# A minibinder against a bacterial tRNA-binding protein

The binder covered a surface of the bacterial tRNA-binding protein formed by several β-strands, their neighbouring loops and both ends of the chain. The starting design, an 89-residue minibinder, met it mainly with an N-terminal loop, its first strand, and its first and third helices.

Target sequence: MRVGTVLSADRNPIARKPAFVLKIDLGPSLGVRTSSAQLVARHDVADLVGRQVICVVNFPAKHVAGVRSEVLVLAATPSETEAVVIRPDQVVPNGVRIA

Starting binder: SDDDDAWMLSISPDSNGKGKLLIKIGAGESVIFDENDSASIDALVDLIAKAMGFSEKETKELKKAVKRKGAKSFFSIFNAADDFQEARQ

Predicted starting complex, target first:
């Protein structure tokens, strides 16, 4: 798993369940990657852009609601409809591995 | 198709087991994970291997690699899977 910074977050207009399409900077080695994630219940664009998140990066990309999702965002799920991103407590370089 | 699914890694507390985590990859099956339980480590490796599209033989080899590294924590198991995949490429 690697740390990345959210560069942009946009609602996916064709997703049946509310989802964001995220562009995530995973550092110079991995670059910018796309993730489709159901974060709308607990997050908005203003709080996601610039936030660090933790990503799974070595799974095959999956097409989700018309988006090629390249990485998975790690989230705590207090209910079936709510997801809260997990992040480092302090800013770290993008691409850092979680140990 | 699975266009309606999120592609997220989800964790939550397991309501039935103290100190255990419920781990879910996308809309797929979930596992109950406890780093002190080798069977739950194997179950998490099975979930990861399925998400990576591994065969039964590749899954068995991943389990050996995870054990060889002594990977027991949630993050170290994912790191061992990353190392295994990168070494095969």
């Amino acid at each position: 798993m690697r740390v990345g910074t959210v560069l942009s977050a946009d609602r996916n207009p064709i997703a049946r369940k509310p989802a964001f399409v995220l562009k995530i900077d995973l550092g110079p080695s991995l670059g910018v990657r796309t993730s489709s994630a159901q974060l709308v219940a607990r997050h908005d664009v203003a709080d996601l852009v610039g936030r660090q998140v933790i990503c799974v990066v070595n799974f095959p990309a999956k097409h989700v609601a018309g988006v090629r999702s390249e990485v998975l965002v790690l989230a705590a799920t207090p209910s079936e409809t709510e997801a809260v991103v997990i992040r480092p407590d302090q800013v770290v370089p993008n691409g850092v591995r979680i140990a | 198709s699975d266009d309606d699914d999120a592609w997220m890694l989800s964790i939550s507390p397991d309501s039935n087991g103290k100190g255990k985590l419920l781990i879910k990859i996308g809309a797929g099956e979930s596992v109950i994970f406890d780093e002190n339980d080798s069977a739950s480590i194997d179950a998490l490796v099975d979930l990861i291997a399925k998400a990576m599209g591994f065969s039964e033989k590749e899954t068995k080899e991943l389990k050996k690699a995870v054990k060889r590294k002594g990977a027991k924590s949630f993050f170290s198991i994912f790191n061992a899977a990353d190392d295994f995949q990168e070494a095969r490429q």

All structures and binding outcomes here were computed, not measured. Each trial mutated the reference, meaning the best binder up to that point.

## 1. W7F, N79F, Q85F

Binder Trp7 lay against target Lys62, Ser69 and Leu72. Binder Asn79 hydrogen-bonded to target Arg97 and the Ile98 backbone, while Gln85 had no steady partner. With all three changed to phenylalanine, the variant was predicted to associate far less readily than the reference.

Phe7 kept the old packing, Phe79 met target Ile98 and Ala99, and Phe85 reached target Asn58. The added greasy contact may not have repaid the hydrogen bonds lost at position 79.

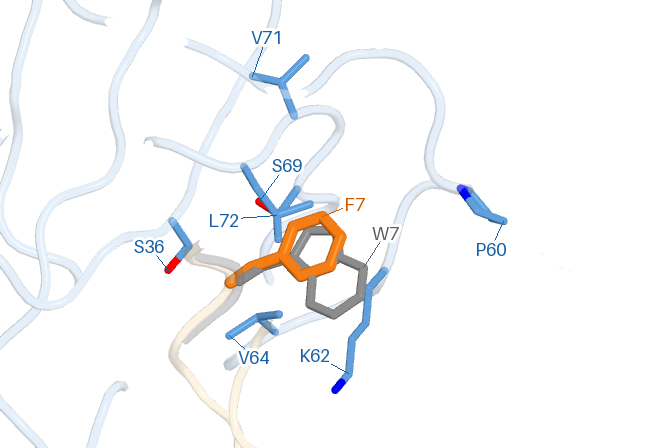
W7F near target Lys62, Ser69 and Leu72, with the old side chain gray, the new one orange and target residues blue. Only one of the repeated predictions is pictured each time, with dashes for its possible hydrogen bonds; some don't hold up in repeat predictions, and the text doesn't count them.

## 2. W7H, I11V

Besides packing, binder Trp7 made a backbone hydrogen bond with target Ser36. Binder Ile11 touched target Leu74 and paired its backbone with Ala75 and Thr77. As a result of W7H and I11V, predicted affinity increased, and this variant became the reference.

His7 gave up the Ser36 bond but hydrogen-bonded to target Ser69 and added contact with Val64. Val11 kept the strand pairing without touching Leu74. A small polar ring plausibly suited the partly polar site, though neither mutation was tested alone.

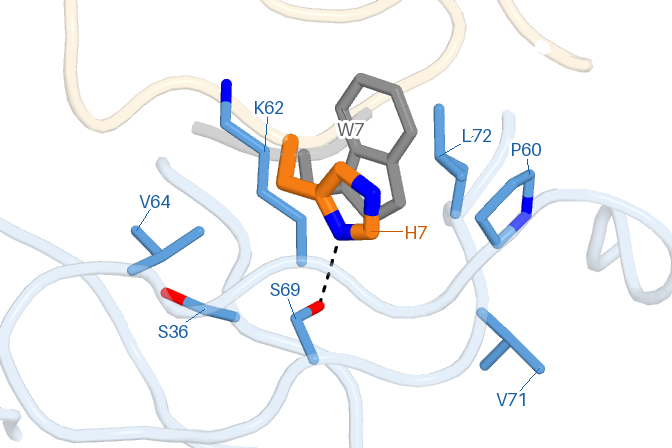
W7H among target Lys62, Val64, Ser69 and Leu72.

## 3. H7W, M8E, I48L

Binder His7 bonded to target Ser69, Met8 rested on target Ala37, Gln38 and Leu39, and Ile48 touched target Phe59. These mutations, when placed in the reference, shifted predicted binding very unfavorably.

The complex could not be modelled reliably, leaving the new contacts unknown. Tryptophan had been accommodated in the starting design, so a charge on the largely nonpolar site of Met8 was one suspect.

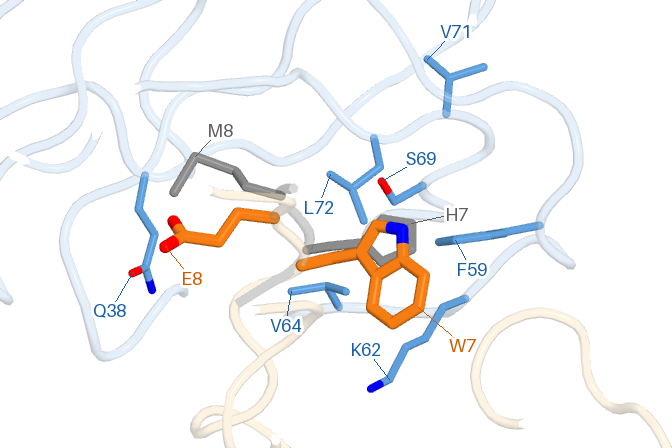
H7W and M8E, with target Gln38, Lys62, Ser69 and Leu72.

## 4. I25A, D83F

Binder Ile25 leaned on target Phe59, and binder Asp83 formed a salt bridge with target Arg97. The doubly mutated binder was expected to associate much less readily.

Ala25 no longer reached the target. Phe83 merely lay against Arg97, which paired with binder Asp82 and Glu86 instead. Lost cover over Phe59, the rearranged charges or both could have been responsible.

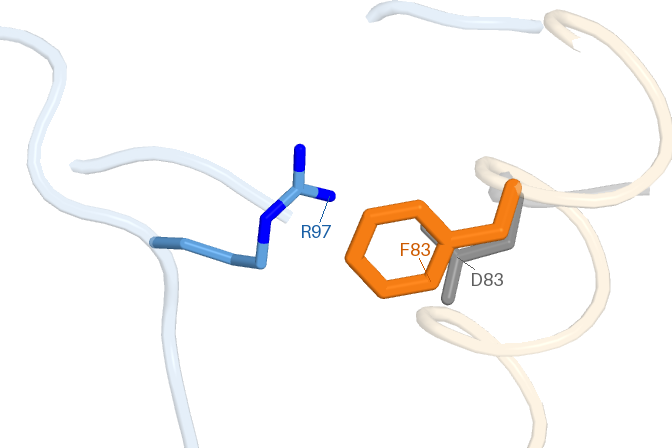
D83F beside target Arg97.

## 5. S1N, S10T

Binder Ser1 only grazed target Arg16, as Ser10 did target Ala75 and Thr77. After both mutations, predicted affinity roughly held, and the reference was retained.

Asn1 made no lasting contact, while Thr10 settled against Thr77. These conservative changes apparently mattered little at the rim of the interface.

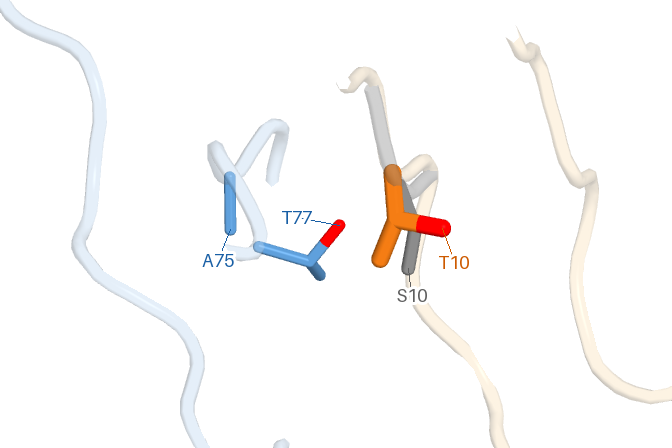
S10T near target Ala75 and Thr77.

## 6. S10D, D82E

Binder Ser10 brushed target Ala75 and Thr77, while binder Asp82 hydrogen-bonded to target Asn58 and the Met1 backbone. Placed in the reference, the pair shifted computed binding favorably and was carried forward.

Asp10 rested on Thr77. Glu82 kept the Met1 bond and formed salt bridges with target Arg2 and Arg97. Its extra methylene probably brought the charge within reach of both. Because Thr10 had touched Thr77 without evident benefit, D82E seemed the likelier contributor, although it was not isolated.

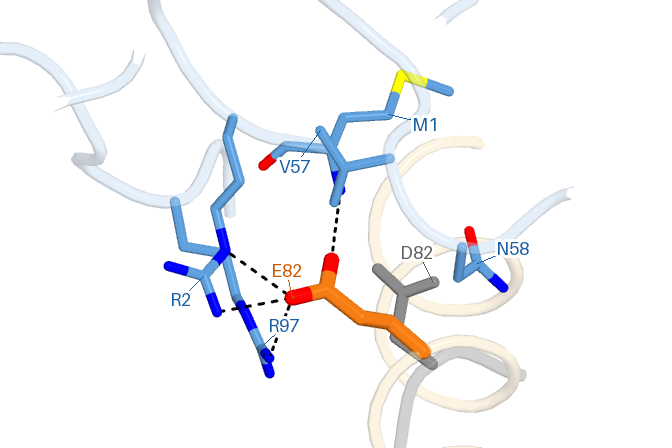
D82E with target Met1, Arg2, Asn58 and Arg97.

## 7. A6V, V11Y, F78V

The backbone of binder Ala6 bonded to target Lys62, Val11 paired with target Ala75 and Thr77, and Phe78 covered target Met1 and Val56. The variant was predicted to associate far less readily.

Val6 scarcely touched the target. Tyr11 reached target Ile86 but lost the pairing with Thr77, and Val78 retained only Met1. Binder Leu9 also left Met1, suggesting a loosened hydrophobic centre.

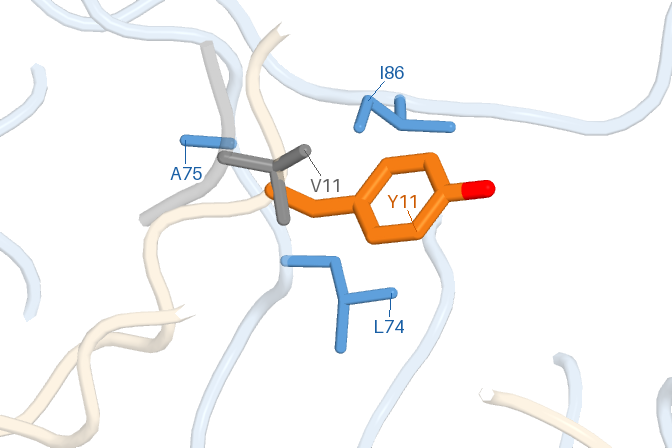
V11Y near target Leu74, Ala75 and Ile86.

## 8. D5A, E58D

Binder Asp5 hydrogen-bonded to the backbone of target Arg16 and touched Val64. Binder Glu58, in the second helix, had no regular target contact. As a result of these mutations, modelled affinity decreased.

Ala5 only skimmed target Gln38 and Val64, and binder Asp4 lost its backbone bond to target Lys62. Since Asp58 stayed off the interface, removal of a loop anchor at position 5 was the more direct explanation.

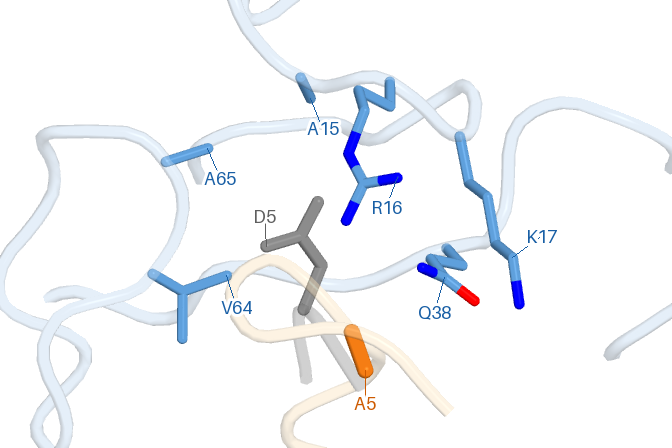
D5A near target Arg16, Lys17, Gln38 and Val64.

## 9. H7F, M8V

Binder His7 nestled among target Lys62, Val64, Ser69 and Leu72, while Met8 spanned target Ala37 to Leu39. Introducing H7F and M8V moved predicted binding sharply in the unfavorable direction.

Phe7 touched only Leu72, Val8 lost steady contact, and binder Leu9 came off target Met1 and Val56. Phenylalanine could not bond to Ser69 and valine was probably too short, so the loop may have unseated the adjoining strand.

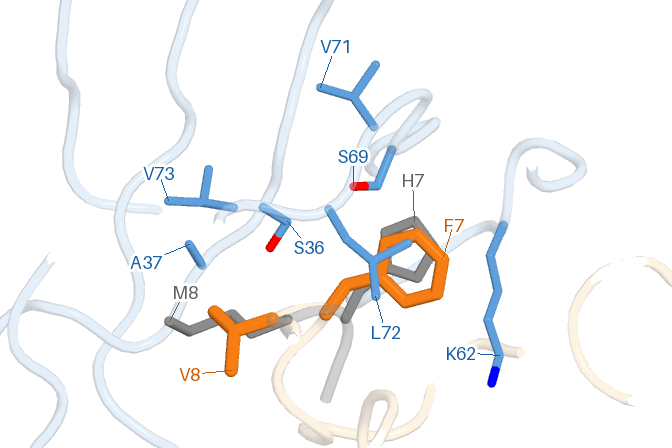
H7F and M8V, with target Ala37, Lys62, Ser69 and Leu72.

## 10. I25Q, A27F, E86T

Binder Ile25 touched target Phe59, Ala27 grazed target Lys62, and Glu86 formed a salt bridge with target Arg2. Computed association was much weaker for the triple variant.

Gln25 contacted target Phe59, Lys62 and Leu72, but neither Phe27 nor Thr86 held a partner. A polar amide may have been a poor neighbour for Phe59, and the bulk at position 27 may have disturbed the binder's N-terminal loop, which lost contacts at Asp4 and Asp5.

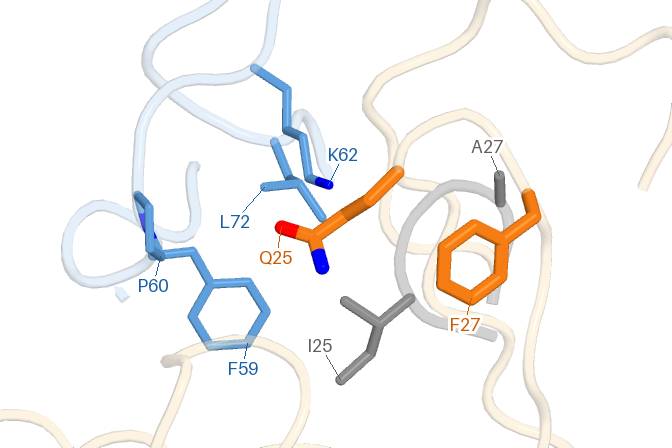
I25Q and A27F near target Phe59, Lys62 and Leu72, with the old binder laid onto the new pose.

## 11. D4E, L9N, A51I

The backbone of binder Asp4 bonded to target Lys62, and Ala51 touched target Phe59. Binder Leu9 sat on target Met1, Val56 and Leu74 while pairing its backbone with Val73 and Ala75. With these mutations, predicted affinity fell steeply.

The binder shifted position. Ile51 still met Phe59, but Glu4 made only glancing contact and Asn9 had no stable partner. Burying an amide in a hydrophobic patch was probably too costly.

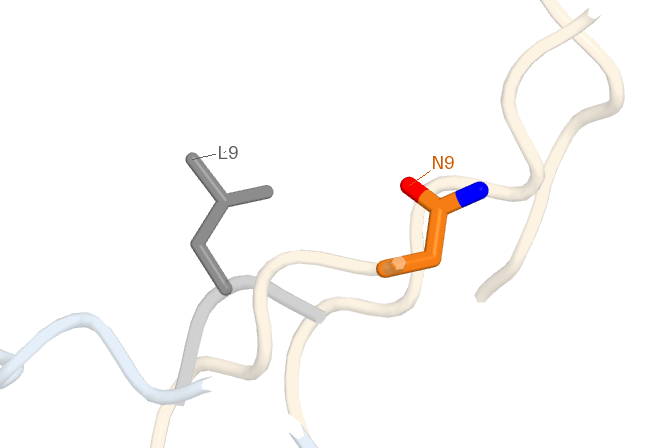
L9N, with the old binder laid onto the new pose and no target residue close enough to draw.

## 12. S12L, F78L

Binder Ser12 lightly touched target Thr77, and Phe78 lay over target Met1 and Val56. In the reference, the two leucines shifted expected binding strongly for the worse.

Leu12 gained contact with Thr77, but Leu78 missed Val56, and binder Leu9 and Phe74 both left Met1. As with valine, a smaller residue at position 78 seemed unable to hold the cluster together.

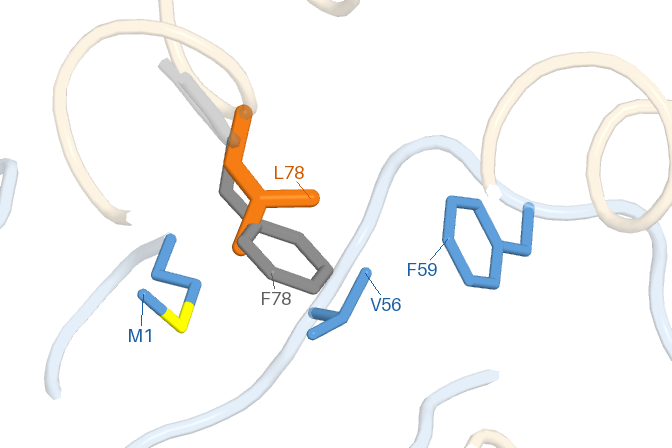
F78L with target Met1, Val56 and Phe59.

## 13. F78Y, A81G

Binder Phe78 contacted target Met1 and Val56, while Ala81 barely reached target Asn58. This variant was predicted to associate far less readily.

No trustworthy pose emerged, so contacts could not explain the result. The tyrosine hydroxyl may have been unwelcome in a nonpolar site, or glycine may have destabilized the third helix.

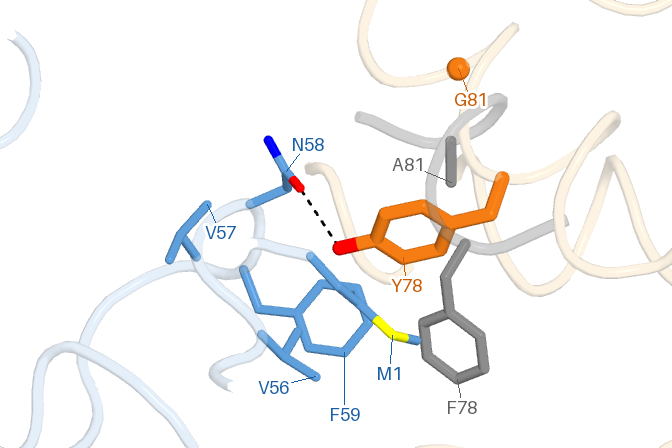
F78Y and A81G near target Met1, Val56 and Asn58.

## 14. V11Y, M52Y

Binder Val11 paired with the backbone of target Ala75 and Thr77, and Met52 rested on target Phe59. As a result of the two tyrosines, computed affinity dropped greatly.

Tyr11 kept the pairing and touched target Leu74 and Ile86. Tyr52 contacted target Phe59 and Pro60 and bonded to the Val57 backbone. Binder Ile48 left Phe59 and Glu86 left target Arg2. Crowding was possible, but the contacts did not account for so large a predicted loss.

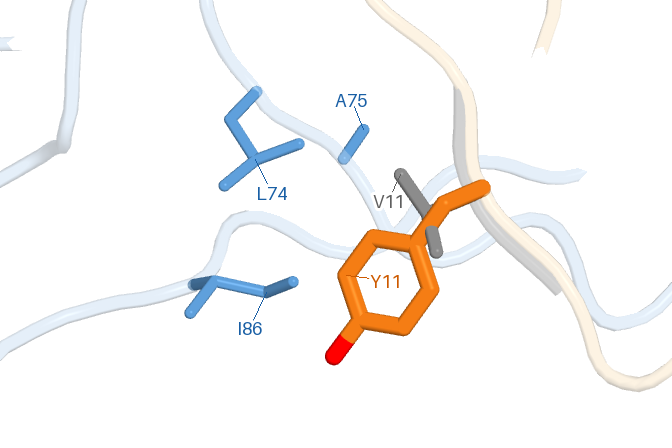
V11Y beside target Leu74, Ala75 and Ile86.

## 15. D2N, N79D, E86R

Binder Asp2 had no steady partner, Asn79 bonded to the backbones of target Met1 and Ile98, and Glu86 paired with target Arg2. Together, the mutations shifted predicted binding favorably, giving a new reference.

Asn2 remained free. Asp79 touched target Ala99 and formed a salt bridge with target Arg97, which binder Glu82 released. Binder Asp5 also gained a salt bridge with target Arg16. Arg86 placed a like charge near Arg2, so the new ion pairs may have outweighed some repulsion.

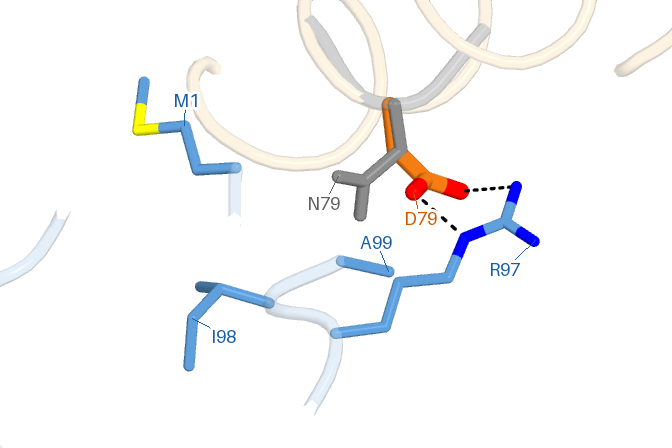
N79D with target Met1, Arg97, Ile98 and Ala99.

## 16. L9R, D79N

Binder Leu9 occupied the patch of target Met1, Val56 and Leu74, and binder Asp79 paired with target Arg97. The variant was modelled as associating much less readily.

The binder moved, leaving Arg9 just brushing target Thr77, Ser79 and Glu80. Asn79 regained its earlier backbone bonds. Since previous references had tolerated that asparagine, the charge at position 9 was the likelier cause.

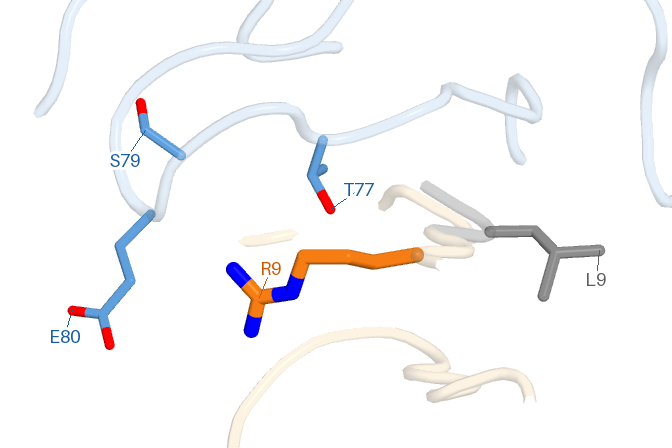
L9R near target Thr77, Ser79 and Glu80, with the old binder laid onto the new pose.

## The best design and what the target favored

The best design came from trial 15 and carried D2N, W7H, S10D, I11V, N79D, D82E and E86R. It was predicted to bind far better than the start, with a confidently modelled interface.

Final binder: SNDDDAHMLDVSPDSNGKGKLLIKIGAGESVIFDENDSASIDALVDLIAKAMGFSEKETKELKKAVKRKGAKSFFSIFDAAEDFQRARQ

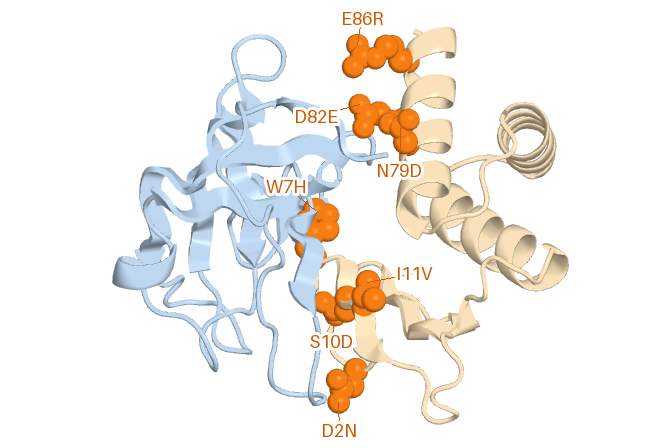
The whole final complex, with the target pale blue, the binder pale orange and side chains that differ from the start as orange spheres.

Although mutations were always tested in groups, the predictions favored a hydrophobic centre. Binder Leu9, Phe74, Phe75 and Phe78 covered target Met1, Val56 and Leu74, with backbone pairing from Leu9 and Val11 holding the strand. Binder Ile25, Ile48, Ala51 and Met52 supplied nonpolar cover for target Phe59.

Around that centre, they favored binder Asp5 near target Arg16, the polar ring of His7 at target Ser69, and the long side chain of Met8 over target Ala37 to Leu39. Acids at binder positions 79, 82 and 83 suited target Arg2 and Arg97, whereas positions 1, 2, 10 and 86 appeared more permissive.

The predictions argued against polar or charged residues at binder positions 9 and 25, shrinking Ile25, replacing Met8 or Phe78, tyrosine at position 11, and trading polar contacts with target Arg97 for phenylalanine.